Reshaping a nanobody against the MATH domain of Drosophila USP7

The target was the MATH domain of ubiquitin carboxyl-terminal hydrolase 7 (USP7) from Drosophila melanogaster. All structures and binding outcomes described here were predicted by a model, and none was measured.

Target sequence: ETTFSFTVENVVQLKSQRLSPPVYVRMLPWRIMVIPNDRALGFFLQCNGENDSPTWSCNAIAELRLKCHKPDAQPFTRARIKHLFYSKENDYGYSNFITWQELKDSEKSYVHNNSITLEVHV

Starting nanobody: EVKLVESGGGLVQPGGSLRLSCAASGSTISNFIMGWYRQTPGKQRDLVADIYKNHPAYYGDSVKGRFTISRDNTKNTVYLQMNSLKPEDTAVYYCYGVNRAGGSYWGQGTQVTVSS

Residues are numbered sequentially along each chain, without an antibody numbering scheme.

The starting nanobody sat across a patch of target strands and the loops around it. Its Ile33 (CDR1) and Tyr52 (CDR2) both rested on the target's Ile35, while Lys53, Asn54 and His55 of CDR2 made polar contacts with the acidic target loop bearing Glu89 and Asp91. CDR3 reached the target's Gln17, Asn37, Asp38 and Asp91, and framework residues met the target's Asp38 and Arg39. Each round made substitutions in the best nanobody so far, called the reference, and was judged against it.

Round 1. Asp50 to Asn in CDR2 was combined with Tyr96 to Trp in CDR3, and predicted affinity was essentially unchanged. Asn50 kept the hydrogen bond to the target's Ser95 and added one to its Asn96. Trp96 lay against the target's Asn37 and Asp38 but lost the tyrosine's hydrogen bond to the Asp38 backbone. Gains and losses may have cancelled, and the reference stayed.

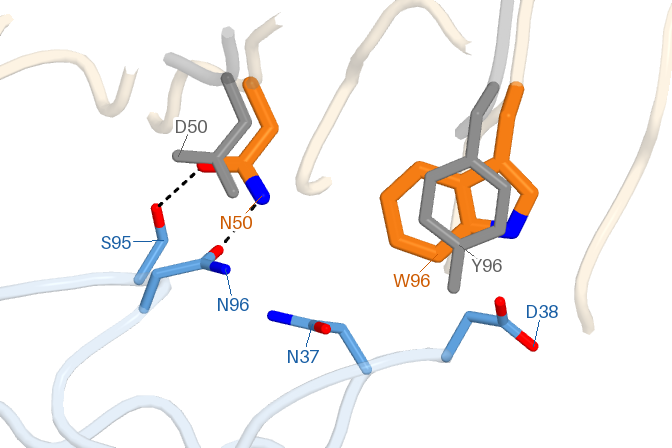
Asp50 to Asn and Tyr96 to Trp near the target's Asn37, Asp38, Ser95 and Asn96, with old side chains gray, new ones orange and target residues blue. Here and below, any dashes link polar atoms that lie close in one sampled model; the description keeps to bonds found in a majority of the models.

Round 2. With Tyr52 to Arg in CDR2, predicted affinity fell sharply. The tyrosine had covered the target's Ile35 and Phe44, and the model could not place the variant reliably. A flexible, charged side chain is probably a poor replacement for a ring on this hydrophobic surface.

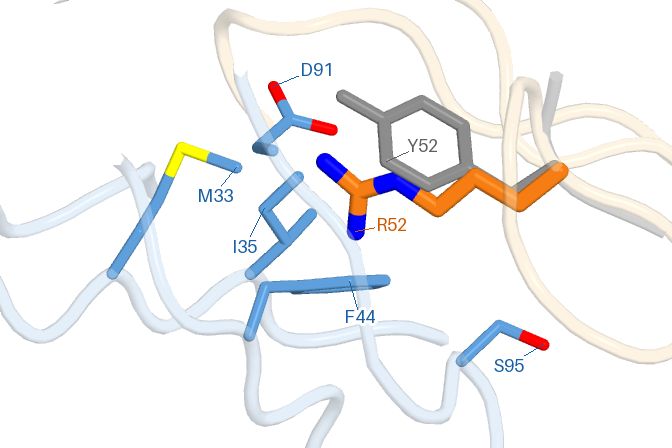
Tyr52 to Arg, laid onto the earlier pose, near the target's Ile35, Phe44 and Asp91.

Round 3. Ile33 to Met in CDR1 made the nanobody less likely to bind, by the model. Isoleucine had fitted against the target's Ile35 and Ser95, whereas the variant had no dependable pose. Methionine is also hydrophobic, so shape may matter here as well as polarity.

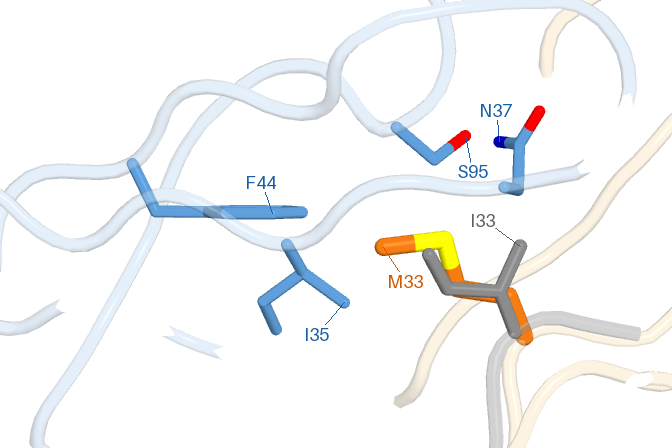
Ile33 to Met near the target's Ile35, Asn37 and Ser95.

Round 4. Pro56 to Ile and Tyr58 to Phe, both in CDR2, together ranked lower. Pro56 had leaned on the target's Tyr92 and Tyr58 on its Asn96, and the new binding mode was uncertain. Losing either the proline's rigidity or the tyrosine's hydroxyl could have been responsible.

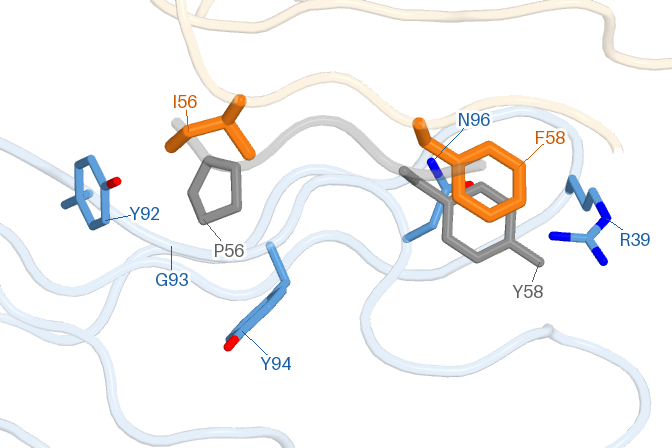
Pro56 to Ile and Tyr58 to Phe near the target's Arg39, Tyr92, Tyr94 and Asn96.

Round 5. Asp50 to Glu came with Gly102 to Gln in CDR3, and the modelled interface deteriorated. Asp50 had hydrogen-bonded to the target's Ser95, while Gly102 only grazed its Lys15 and Ser16. With no trustworthy pose, a longer acid and a less flexible CDR3 both remained possible causes.

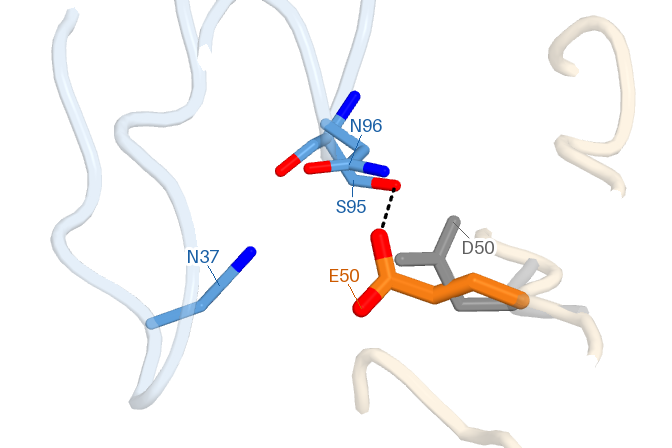
Asp50 to Glu near the target's Asn37, Ser95 and Asn96.

Round 6. After Asp50 to Ser and His55 to Ile, predicted affinity was much lower. His55 had touched the target's Phe44 and Tyr92 and hydrogen-bonded to its Asp91 and Gly93. An isoleucine side chain cannot form hydrogen bonds, and serine has less reach than aspartate. The variant settled into no clear pose, and neither substitution could be blamed alone.

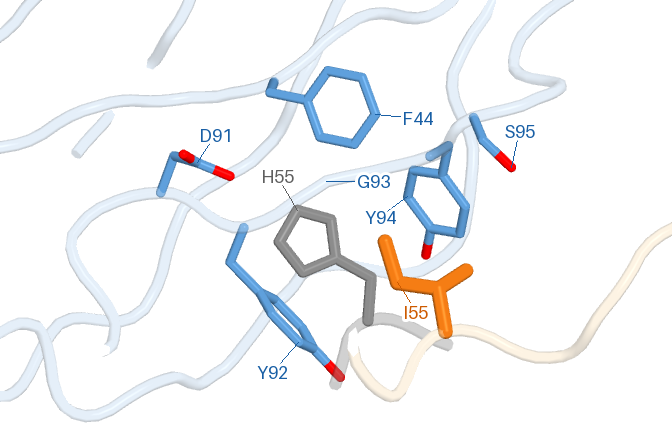
His55 to Ile near the target's Phe44, Asp91, Tyr92 and Gly93.

Round 7. Ala101 to Tyr in CDR3 raised predicted affinity. Alanine had only brushed the target's Lys15 and Ser16, and tyrosine merely brushed Ser16, so the contacts did not explain the gain. This variant became the reference.

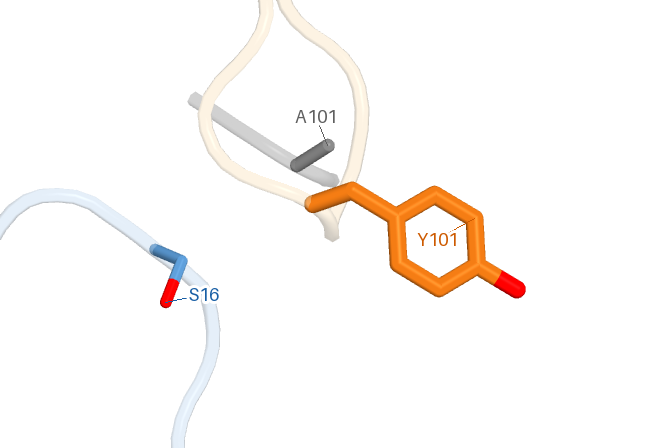
Ala101 to Tyr near the target's Ser16.

Round 8. Ile33 to Glu left the nanobody far less likely to bind, by the model. The variant could not be positioned with confidence. A carboxylate in isoleucine's place would have to shed water beside the target's nonpolar Ile35, which may explain why it cost more than methionine had.

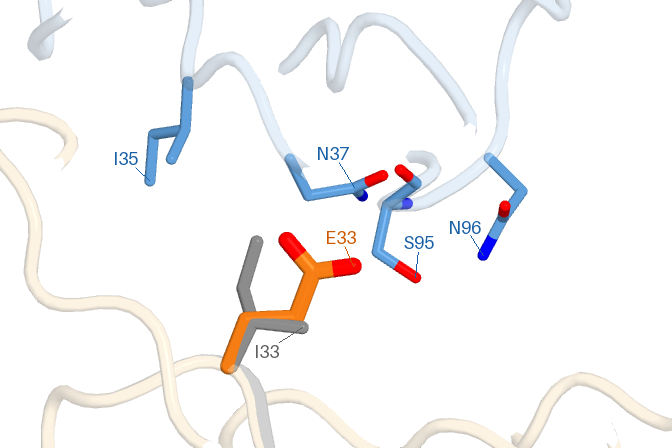
Ile33 to Glu, laid onto the earlier pose, near the target's Ile35, Asn37 and Ser95.

Round 9. Asp50 to Arg, made alone, ranked far lower. In this reference the aspartate hydrogen-bonded to the target's Ser95 and Asn96, and no reliable pose emerged without it. Arginine probably brought too much bulk, as well as a positive charge near the target's Arg39. Only the variant with similarly sized asparagine had held level.

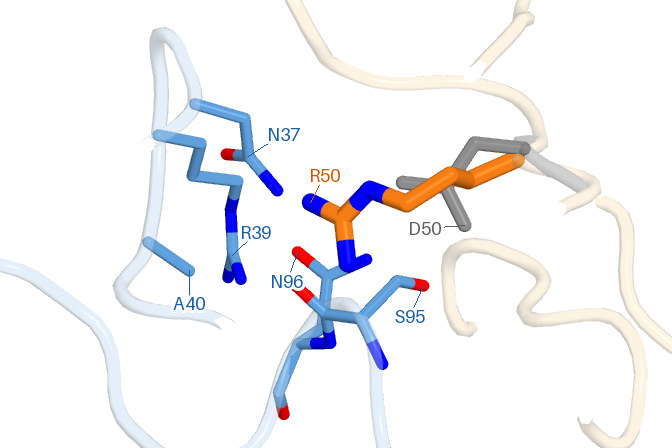
Asp50 to Arg, laid onto the earlier pose, near the target's Arg39, Ser95 and Asn96.

Round 10. Tyr101 to Trp left predicted affinity about where it was. The larger ring only skimmed the target's Lys15 and Ser16, much as tyrosine had skimmed Ser16. Either aromatic residue seemed acceptable at this edge of the interface, and tyrosine was kept.

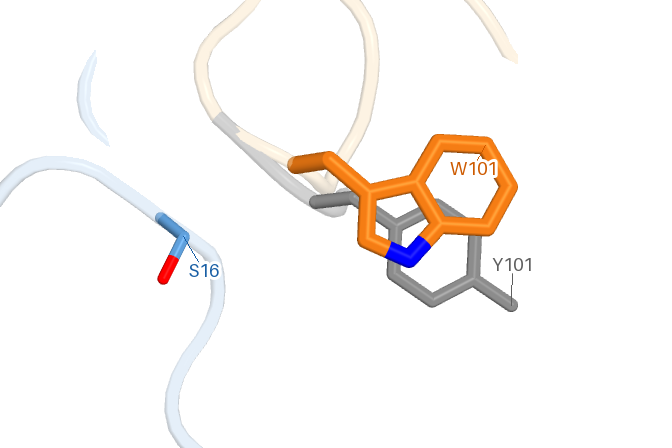
Tyr101 to Trp near the target's Ser16.

Round 11. For Asn54 to Arg in CDR2, predicted affinity was lower. Asparagine's hydrogen bond to the target's Glu89 gave way to a salt bridge and packing with the same residue. The contacts alone did not account for the drop, although a surface salt bridge may not repay the cost of immobilizing a long side chain.

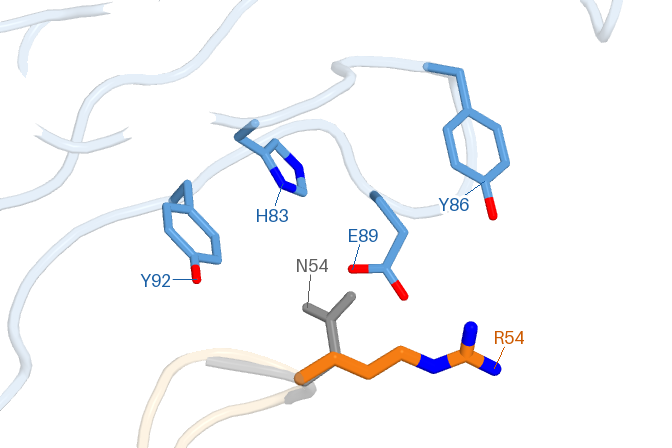
Asn54 to Arg near the target's Tyr86, Glu89 and Tyr92.

Round 12. With His55 to Ser, the modelled interface improved greatly. Histidine had pressed against the target's Phe44 and Tyr92 and hydrogen-bonded to its Asp91; serine instead bonded to the backbone of the target's Gly93. The nanobody's Tyr52 now reached the target's Asp91, and its Val98 the target's Asn37. The smaller residue may have let the surfaces settle together while still providing a polar anchor. This became the reference.

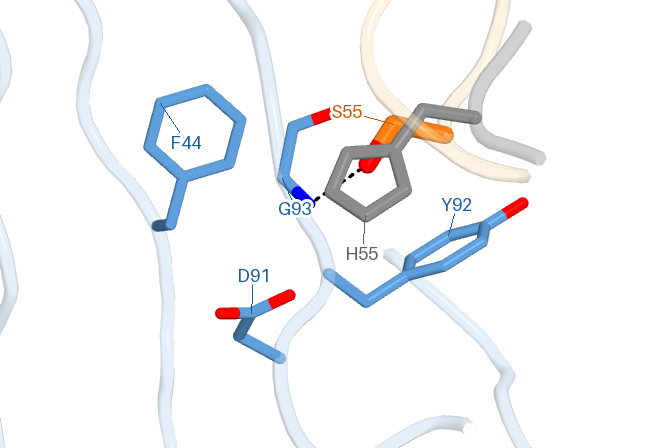
His55 to Ser near the target's Phe44, Asp91, Tyr92 and Gly93.

Round 13. Ser55 to Ala was paired with Gly102 to Asp, and predicted affinity fell steeply. Alanine lacks the hydroxyl that could bond to the target's Gly93, and aspartate put a charge where glycine had scarcely met the target's Lys15 and Ser16. The pose was unresolved, and either substitution could have done the damage.

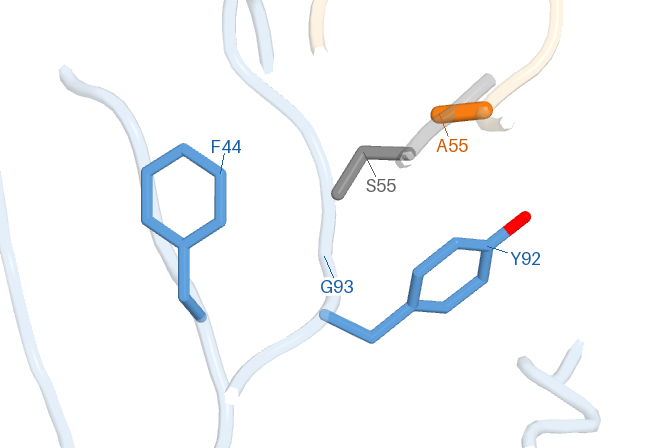
Ser55 to Ala near the target's Phe44, Tyr92 and Gly93.

Round 14. Ser55 to Thr, on its own, ranked much lower. Threonine lay against the target's Tyr92 and Gly93 but lost the backbone hydrogen bond. Its extra methyl group probably kept the hydroxyl from lining up. Together with the histidine result, this suggested that the site needed a compact, precisely aimed polar group.

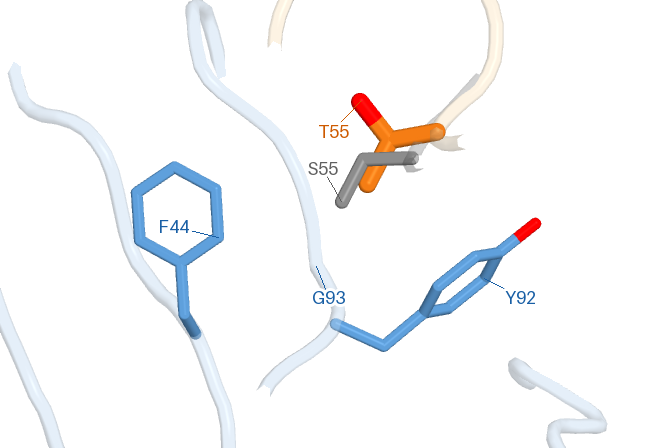
Ser55 to Thr near the target's Phe44, Tyr92 and Gly93.

Round 15. When Ile33 to Leu was tried, the modelled interface deteriorated. Leucine still met the target's Ile35 and Ser95 and also reached its Asn37, so no lost contact at this position explained the result. Since methionine had also fared worse, isoleucine's branching close to the backbone may have mattered.

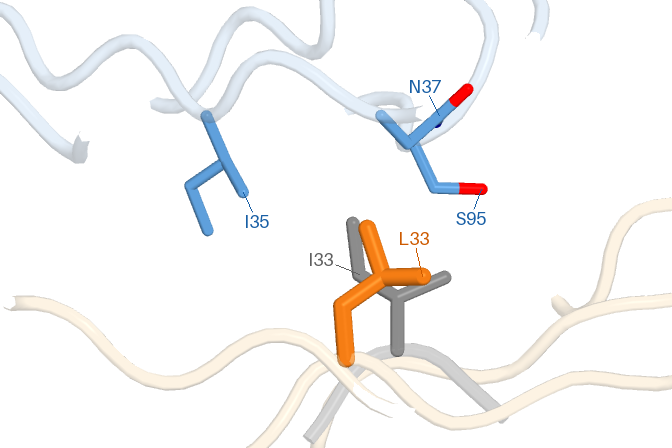
Ile33 to Leu near the target's Ile35, Asn37 and Ser95.

Round 16. Arg100 to Asn in CDR3 made little difference to predicted affinity. Both residues rested against the target's Gln17 and formed a backbone-to-backbone hydrogen bond with it, which needs no particular side chain. Arginine's initial salt bridge to the target's Asp91 was already absent from this reference. Arginine stayed.

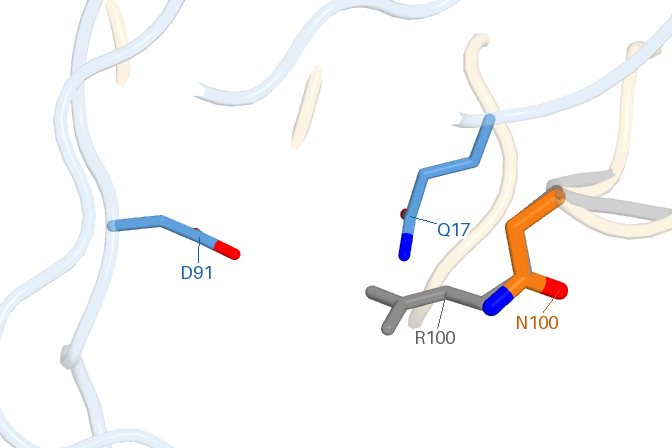
Arg100 to Asn near the target's Gln17 and Asp91.

Round 17. With Val98 to Phe and Asn99 to Ser, both in CDR3, predicted affinity rose. Valine had touched the target's Asn37, whereas phenylalanine lay on its nonpolar Ile35 and Pro36. The nanobody's Tyr37 also gained a hydrogen bond to the target's Asp38. Position 99 made no lasting contact before or after. Better hydrophobic cover was a plausible cause, but serine could have influenced the loop's shape, so the credit belonged to the pair. Both were kept.

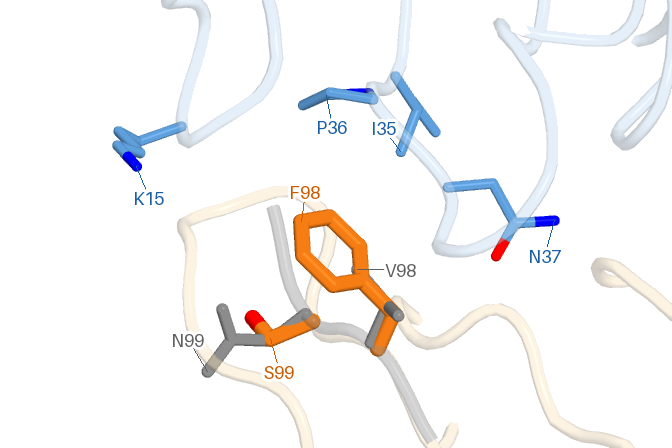
Val98 to Phe and Asn99 to Ser near the target's Ile35, Pro36 and Asn37.

That variant was the best overall. It carried His55 to Ser, Val98 to Phe, Asn99 to Ser and Ala101 to Tyr, ranked far higher than the starting nanobody, and had a confidently modelled interface.

Final nanobody: EVKLVESGGGLVQPGGSLRLSCAASGSTISNFIMGWYRQTPGKQRDLVADIYKNSPAYYGDSVKGRFTISRDNTKNTVYLQMNSLKPEDTAVYYCYGFSRYGGSYWGQGTQVTVSS

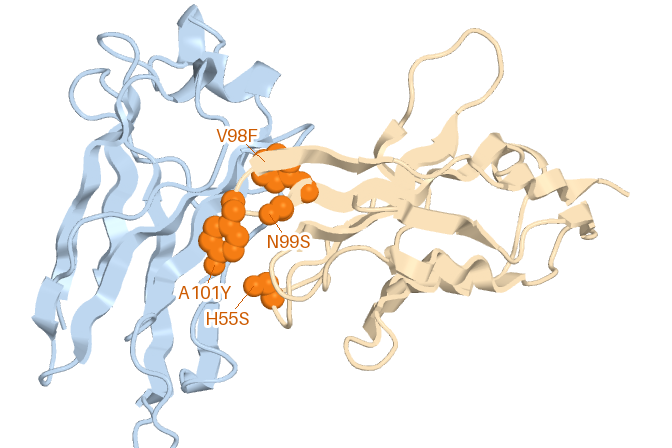
The final complex, with the target pale blue, the nanobody pale orange and side chains that differ from the start as orange spheres.

The predictions favored a hydrophobic center over the target's Ile35, Pro36 and Phe44, supplied by the nanobody's Ile33, Tyr52 and Phe98. Around it they favored short polar side chains: Asp50 toward the target's Asn37, Ser95 and Asn96, Asn54 toward its Glu89, and especially Ser55 toward its Gly93 backbone. In the final model, the nanobody's Lys53 and Arg100 paired with the target's Asp91, and its Tyr37 and Tyr96 held the target's Asp38. At the edge near the target's Gln17, the model preferred an aromatic residue to alanine at nanobody position 101 and had earlier tolerated asparagine at 100.

The predictions argued against charge at nanobody positions 33 and 52, arginine at 50 or 54, and even close relatives such as leucine at 33 or threonine at 55. Added contacts did not guarantee a higher rank, and the largest predicted gain came from making a side chain smaller.